# Reshaping a minibinder for a dihydrodipicolinate synthase family protein

The surface our binder covered lay on a dihydrodipicolinate synthase family protein from Bacilli. It offered a strand available for backbone pairing, flanked by loops and helices bearing hydrophobic side chains.

The target sequence: MLKEQFHIAVPTAFLEDESVDLDGTINHIRNLYKQGIRSVLVSGTTGEQHSLNLQEKMELLNRLEKEEELINEMEIIFGVSSVRQKKAEELAERIQETKIAGVMLGFPPYILPTQEEAVSYAKSILERSKKPTILYNNPKRTGFDLSVDSILELSKLELVLGIKDAGAKEKS

The starting minibinder, 68 residues long: MKLYNFSITAKSLGDIAGLFFVVIKKDYSEEEVEKLEKKYLKEAKKIVKKFGGNPDDVKLELTYFEIN

Computed backbone of the complex, before any changes:
């Protein structure tokens, strides 16, 4: 499970041609590390103008693995979102092989699902990554709202640590 | 059991660190939650100040779900 409770979402850096700036992204993380931060979210959708595709996510993931001090000393949470289910499953399998400490799982995976499909998708990612997972529900951004019943079902799973919910539901 | 999410924003840090968050799966009393809100807001303000931002623009939003 994760040891750190306070997490900082790091925006992905981009060059002027809109390609991913891997060095810039790592430099942001390293600056946070130098200031005493020990848990970050990378490859998230928060504040992003551009969603990362699978290849971009893989490049960032592989670059993080090369940063031995950061990957060993920090709990890095990696975002799984904005890609089709088969691609997300591939990413999850790669994440399982890494020292990534957790997953932030976004919805929908690509095509707007039913609640049953979203729950099945989440279970598939959990099974493949085998990492502690935070669910991310943001219906204003995605058009999909993970229901209270779906949240309750998923929250019973040991690997589901919590939810970051930007939905408009009653909280009780 | 509750799933708490403390989401914390600071406009002055937009390019450096987008969002701070805490997720907790535990039962707390209302008094304990209030203490946690104060704690996390204070921690976020310290970080914002360290990065040259304005700690006065730090905002906290708490959401939660009850689970069994």
């Amino acid at each position: 499970m994760l040891k750190e409770q306070f997490h900082i979402a790091v925006p992905t850096a981009f060059l002027e041609d809109e390609s991913v700036d891997l060095d810039g992204t790592i430099n942001h993380i390293r600056n946070l590390y130098k200031q005493g931060i020990r848990s970050v979210l990378v490859s998230g959708t928060t504040g992003e103008q551009h969603s990362l595709n699978l290849q971009e996510k893989m490049e960032l993931l592989n670059r993080l693995e090369k940063e031995e001090e950061l990957i060993n000393e920090m709990e890095i949470i990696f975002g799984v979102s904005s890609v089709r289910q088969k691609k997300a499953e591939e990413l999850a399998e790669r994440i399982q092989e890494t020292k990534i400490a957790g997953v932030m799982l976004g919805f929908p995976p690509y095509i707007l699902p039913t609640q049953e499909e979203a729950v099945s998708y989440a279970k598939s990612i959990l099974e493949r990554s085998k990492k502690p997972t935070i669910l991310y529900n943001n219906p204003k951004r995605t058009g999909f709202d993970l229901s209270v019943d779906s949240i309750l079902e998923l929250s019973k799973l040991e690997l589901v640590l919590g939810i970051k919910d930007a939905g408009a539901k009653e909280k009780s | 059991m509750k799933l708490y999410n403390f989401s914390i924003t600071a406009k002055s840090l937009g390019d450096i660190a987008g969002l701070f968050f805490v997720v907790i799966k535990k039962d707390y009393s209302e008094e304990e939650v209030e203490k946690l809100e104060k704690k996390y807001l204070k921690e976020a303000k310290k970080i914002v100040k360290k990065f040259g931002g304005n700690p006065d623009d730090v905002k906290l939003e708490l959401t939660y779900f009850e689970i069994n």

Every structure here was computed, and every effect came from comparing predicted interfaces, with nothing measured.

At the outset, the binder's second strand paired with target H7 and A9. Its helix covered target F6, L32 and I37, while its third strand reached target V148, I151 and L152. Each round altered the best design so far, which we'll call the template.

## A to S at position 44, K to V at position 50

The binder carrying S44 and V50 roughly matched the template in predicted binding. On the helix, S44 only grazed target F6, as alanine had. V50 rested against target Q35 more fully than lysine did, but binder F51 left Q35 for target I8. Perhaps gains and losses cancelled. Neither change was kept.

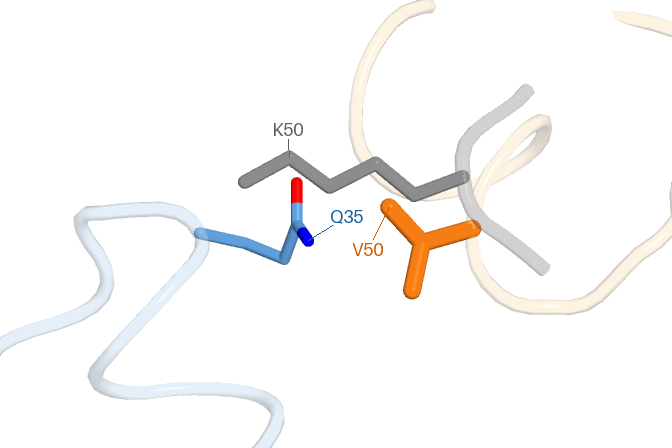
K to V at position 50 beside target Q35, with the old binder laid onto the new pose (old side chain gray, new orange, target blue). Each close-up shows one of several predicted models, with close polar atoms joined by dashes; the text counts only contacts that most of the models share.

## F to A at position 21, F to A at position 51

One would expect this variant to bind about as tightly as the template, which stayed in place. Binder F21 had paired with the backbone of target H7 and nestled against L41, M104 and K164, whereas A21 held no lasting contact. On the helix, A51 traded target N31, L32 and Q35 for I8 and I37 as the pose shifted. The contacts did not explain why losing both rings was tolerated.

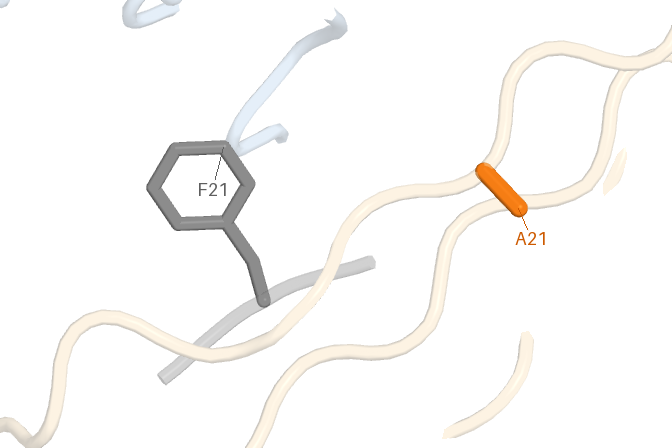
F to A at position 21, with the old binder laid onto the new pose.

## F to Y at position 20, F to W at position 65

Set against the template, this pair proved inferior in predicted binding. Binder F20 had lain against target F6 and I8, and binder F65 against target V148, I151 and K171. The variant could not be placed reliably, so a buried hydroxyl or an oversized ring remained only guesses.

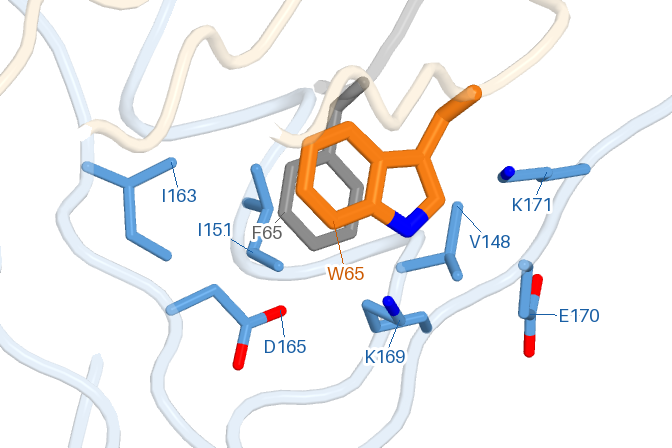
F to W at position 65, with target V148, I151, I163 and K171.

## I to G at position 8, Y to A at position 40

Taking on G8 and A40 brought a predicted loss of binding. Both original side chains had covered target F6, and binder Y40 had also hydrogen-bonded to target Q5. No dependable arrangement emerged, plausibly because such small replacements left the target's ring uncovered.

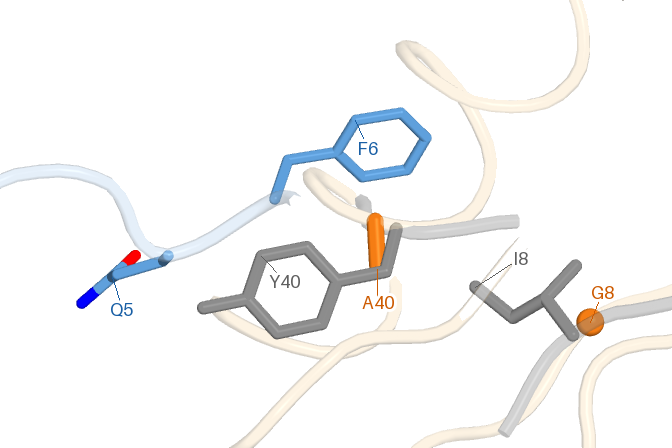
Y to A at position 40 and I to G at position 8, with target Q5 and F6.

## N to Q at position 5, F to E at position 65

For Q5 with E65, the computed verdict on binding was unfavorable. Binder N5, on the first strand, had leaned on target K164, and the new contacts were uncertain. A carboxylate facing hydrophobic target V148 and I151 seemed a likely cost, though this round could not separate the changes.

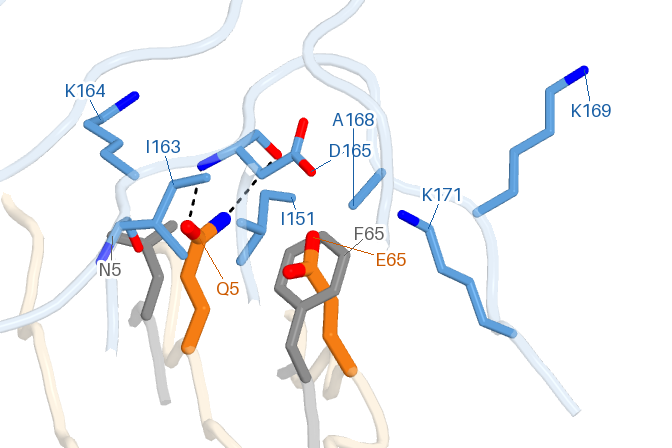
F to E at position 65 and N to Q at position 5, with target I151, K164 and D165.

## F to S at position 21, I to F at position 67

Where these changes were made, predicted affinity slipped. Binder F21 had occupied the patch around target L41 and M104, and binder I67 had touched target L152. The variant's placement was unclear, and since alanine at 21 had been tolerated in another pairing, losing that ring was not a sufficient explanation.

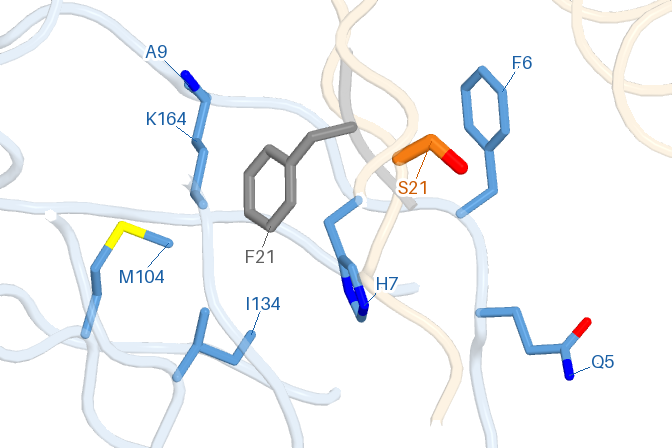
F to S at position 21, overlaid on the template's pose, with target H7, M104 and K164.

## I to T at position 16, F to V at position 21

The binder carrying T16 and V21 underperformed the template in modelled binding. Its loop residue I16 had only brushed target P11, while F21 had sat in the middle of the interface. Both changes removed hydrophobic surface, but without a trustworthy structure the cause stayed open.

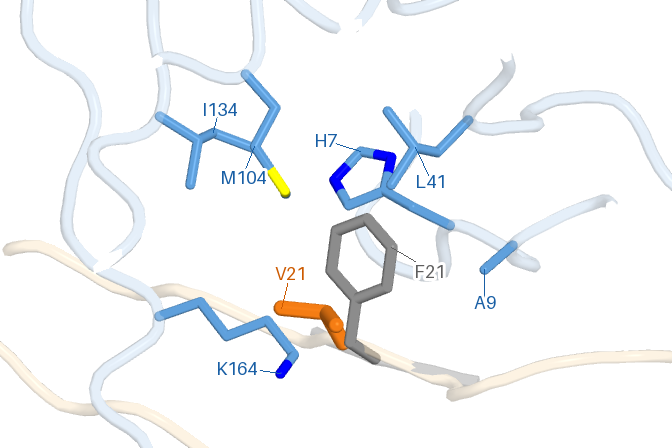
F to V at position 21, with target H7, L41 and M104.

## F to Y at position 21, K to E at position 25

We would expect the Y21 and E25 variant to bind more weakly than the template. Binder K25, on the second strand, had hydrogen-bonded to the backbone of target S155 and V160. Glutamate cannot donate to carbonyls as lysine does, and tyrosine brought a hydroxyl to a largely hydrophobic site. Either might have hurt, but the new geometry was unresolved.

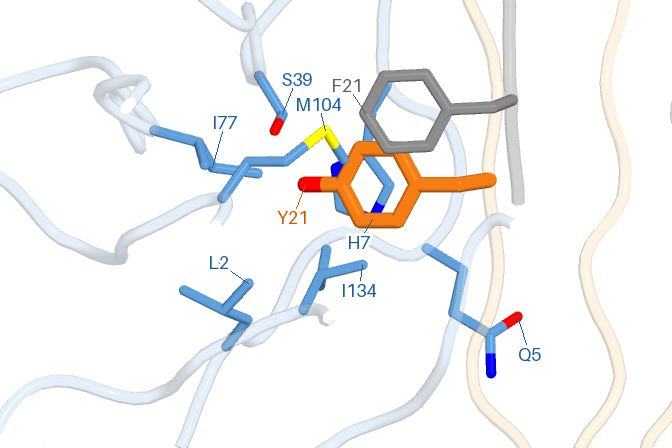
F to Y at position 21, overlaid on the template's pose, with target H7, M104 and I134.

## Y to F at position 40, E to K at position 43

Compared with the template, this variant was far superior in predicted binding. Binder F40 gave up tyrosine's hydrogen bond to target Q5 but stayed on target F6. A helical turn away, K43 settled against that same ring, which glutamate had barely reached, and binder V23 gained target K164. A snugger, less polar enclosure for F6 may have helped. Both changes entered the template.

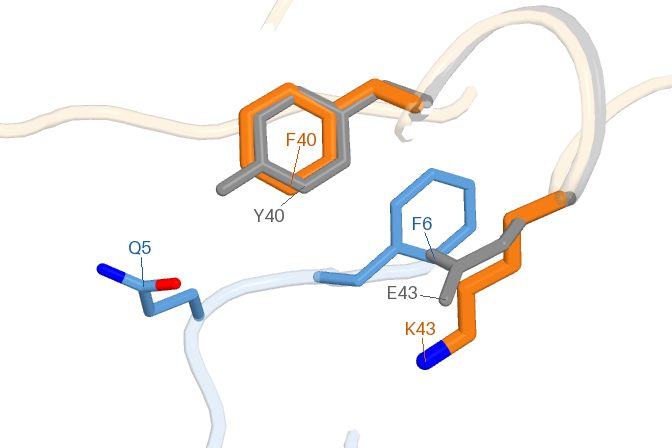
Y to F at position 40 and E to K at position 43, with target Q5 and F6.

## V to A at position 23, F to L at position 40

Adopting A23 and L40 resulted in a large predicted loss of binding. Binder V23 had fitted against target I134, G162 and K164, and binder F40 against target F6. The smaller side chains probably left gaps, although no reliable complex was available to confirm it.

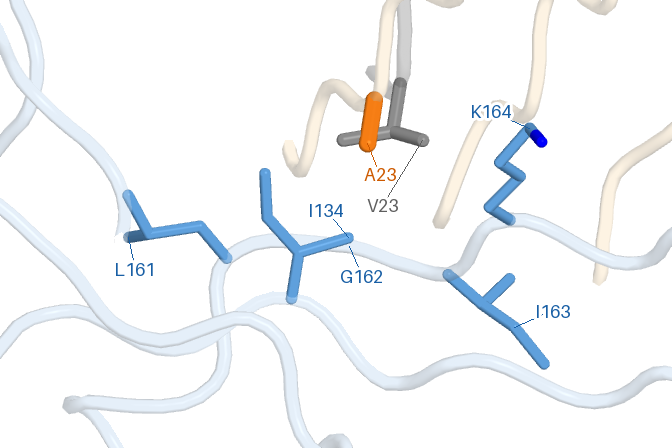
V to A at position 23, with target I134, G162 and K164.

## N to M at position 5, E to A at position 66

The modelled binding verdict on M5 with A66 was strongly unfavorable. Binder N5 had lain against target K164, while binder E66 had only skimmed target L152 and S172. Both polar groups were gone and the binder found no convincing seat, but those modest contacts hardly explained so large a drop.

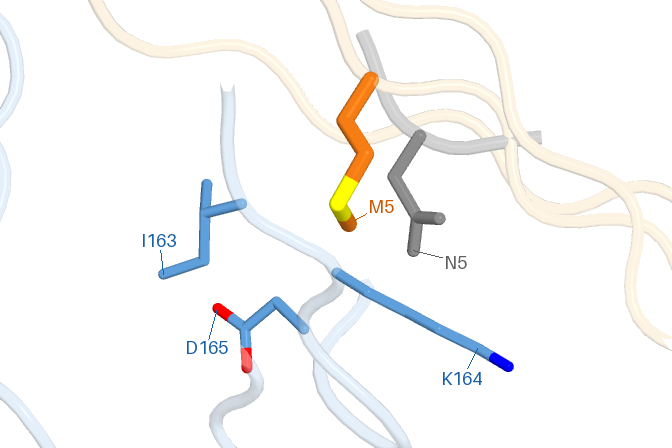
N to M at position 5, with target I163, K164 and D165.

## V to Q at position 22, F to N at position 40

With Q22 and N40 in place, predicted affinity fell steeply. Binder Q22 gained a hydrogen bond to target Q5 but lost valine's contact with F6. Binder N40 still touched that ring, now with a small amide. Apparently the new bond could not repay the loss of hydrophobic cover.

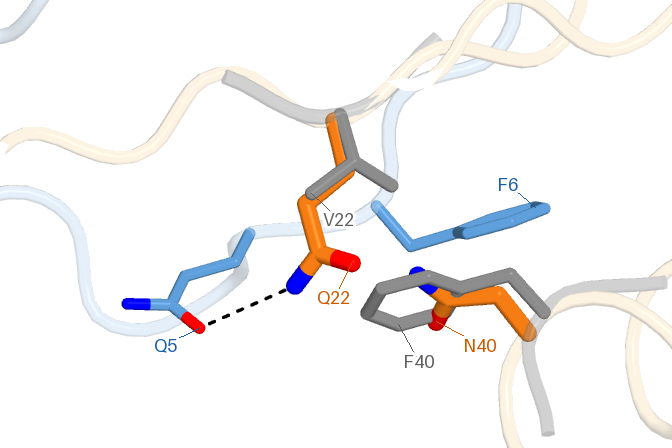
V to Q at position 22 and F to N at position 40, with target Q5 and F6.

## L to F at position 19, V to L at position 22

The binder carrying F19 and L22 fell far short of the template in computed binding. Position 19 lost its backbone hydrogen bond to target A9 and its contact with T46. Position 22 came off target F6 and merely grazed Q5, and binder V23 lost target G162. The extra bulk may have pried the paired strands apart.

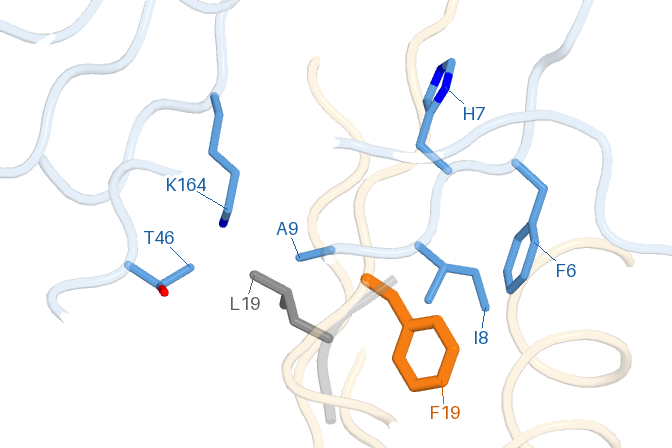
L to F at position 19, with target A9, T46 and K164.

## L to V at position 19, F to Y at position 65

One would expect this variant to bind more tightly than the template. Binder V19 kept its backbone bond to target A9 and its contact with T46, and now also nestled against A9. Binder Y65 stayed on target V148 and I151, added I163 and K169, and hydrogen-bonded to D165. Valine suits strands, and tyrosine suits a hydrophobic patch with a polar rim, so either could have contributed. Both were carried forward.

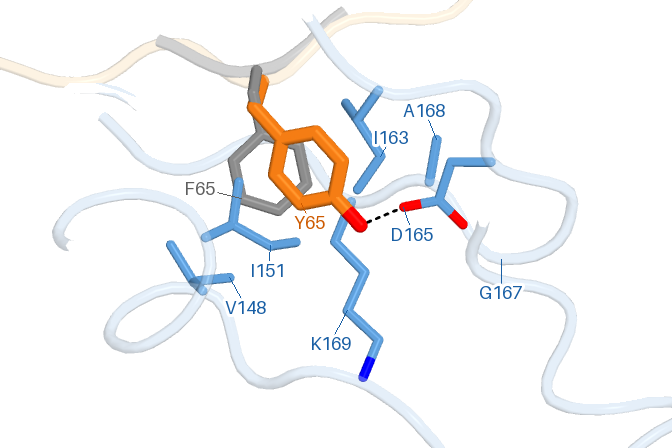
F to Y at position 65, with target V148, I151 and D165.

## S to D at position 7, F to M at position 20

Weighed against the template, D7 with M20 came out superior in predicted binding. On the first strand, S7 had lacked a steady partner, whereas D7 formed a salt bridge with target K164. Flexible M20 kept phenylalanine's contacts with target F6 and I8. Binder I16 and G18 gained hydrogen bonds through their backbones to target H28 and A9 respectively, though some packing on P11 and A9 disappeared. Charge pairing and an easier strand fit were both plausible causes, and both changes joined the template.

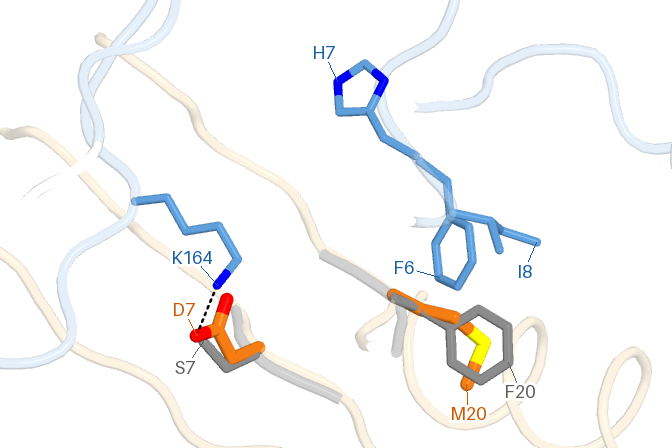
F to M at position 20 and S to D at position 7, with target F6, I8 and K164.

## F to Y at position 21, F to Y at position 51

Taking on both tyrosines produced a large loss of modelled binding. Binder Y21 kept only target K164, losing L41, M104 and the backbone bond to H7. Binder Y51 held target L32 but lost Q35 and I37, and binder V19 came unpaired from target A9. Hydroxyls were presumably hard to accommodate at one or both sites.

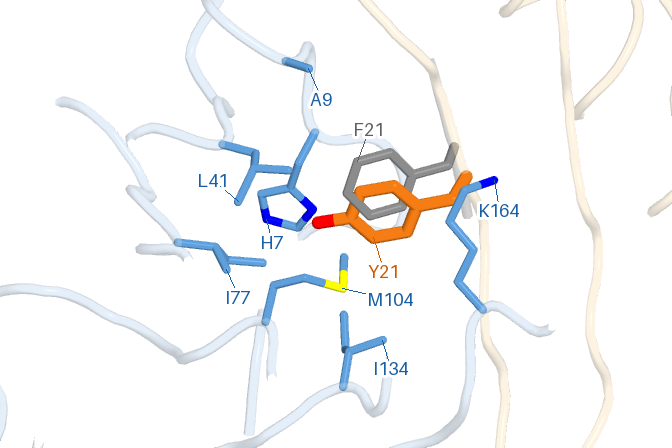
F to Y at position 21, with target H7, L41, M104 and K164.

## D to L at position 7, F to E at position 40

For L7 with E40, the predicted binding verdict was sharply unfavorable. Leucine could not maintain the salt bridge to target K164, and glutamate put a charge where a ring had met target F6. Either could have been costly, though the variant's position was too uncertain to tell.

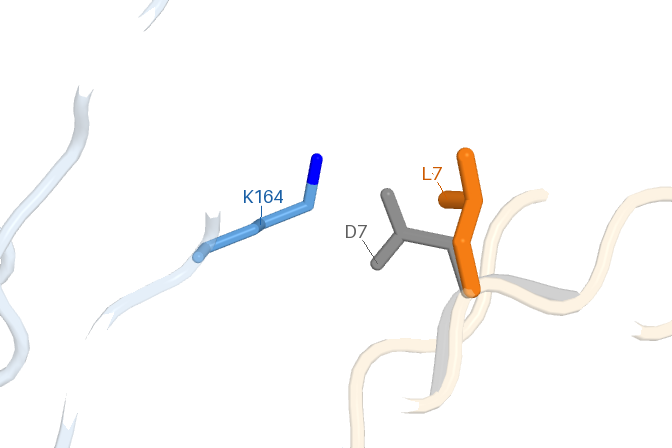
D to L at position 7, overlaid on the template's pose, with target K164.

## What this target wanted

The best design carried D7, V19, M20, F40, K43 and Y65. It was predicted to bind far better than the start, with a confidently modelled interface.

Its sequence: MKLYNFDITAKSLGDIAGVMFVVIKKDYSEEEVEKLEKKFLKKAKKIVKKFGGNPDDVKLELTYYEIN

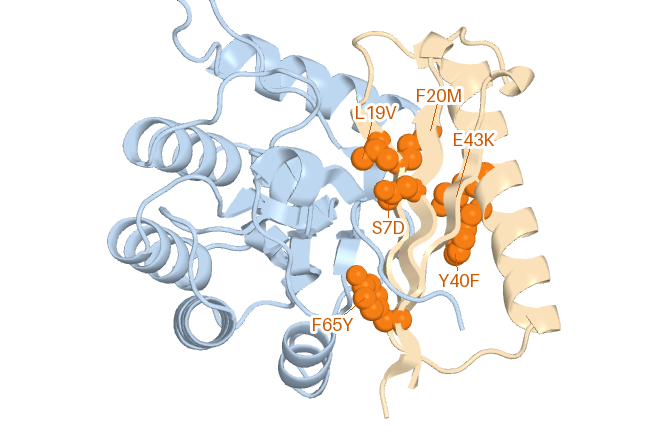
The final complex, with the target pale blue, the binder pale orange and the changed side chains as orange spheres.

The predictions favored a binder strand paired with target H7 and A9, bearing compact valines at 19, 22 and 23 and methionine at 20. They favored nonpolar cover for target F6, supplied by binder I8, M20, V22, F40 and I47, with K43 alongside. Polar groups fitted where they had partners: binder D7 and N5 by target K164, binder Y65 at target D165, and binder K25 at the backbone around target S155 and V160. Phenylalanine remained the choice at 21 and 51, although a double alanine variant had tied in a shifted pose.

The predictions disfavored variants with small or strongly polar residues at 40, extra bulk at 19 and 22, tyrosine at 21 and 51, glutamate at 25 or 65, or a replacement for N5. Because the changes all came in pairs, each single-position preference remained an inference.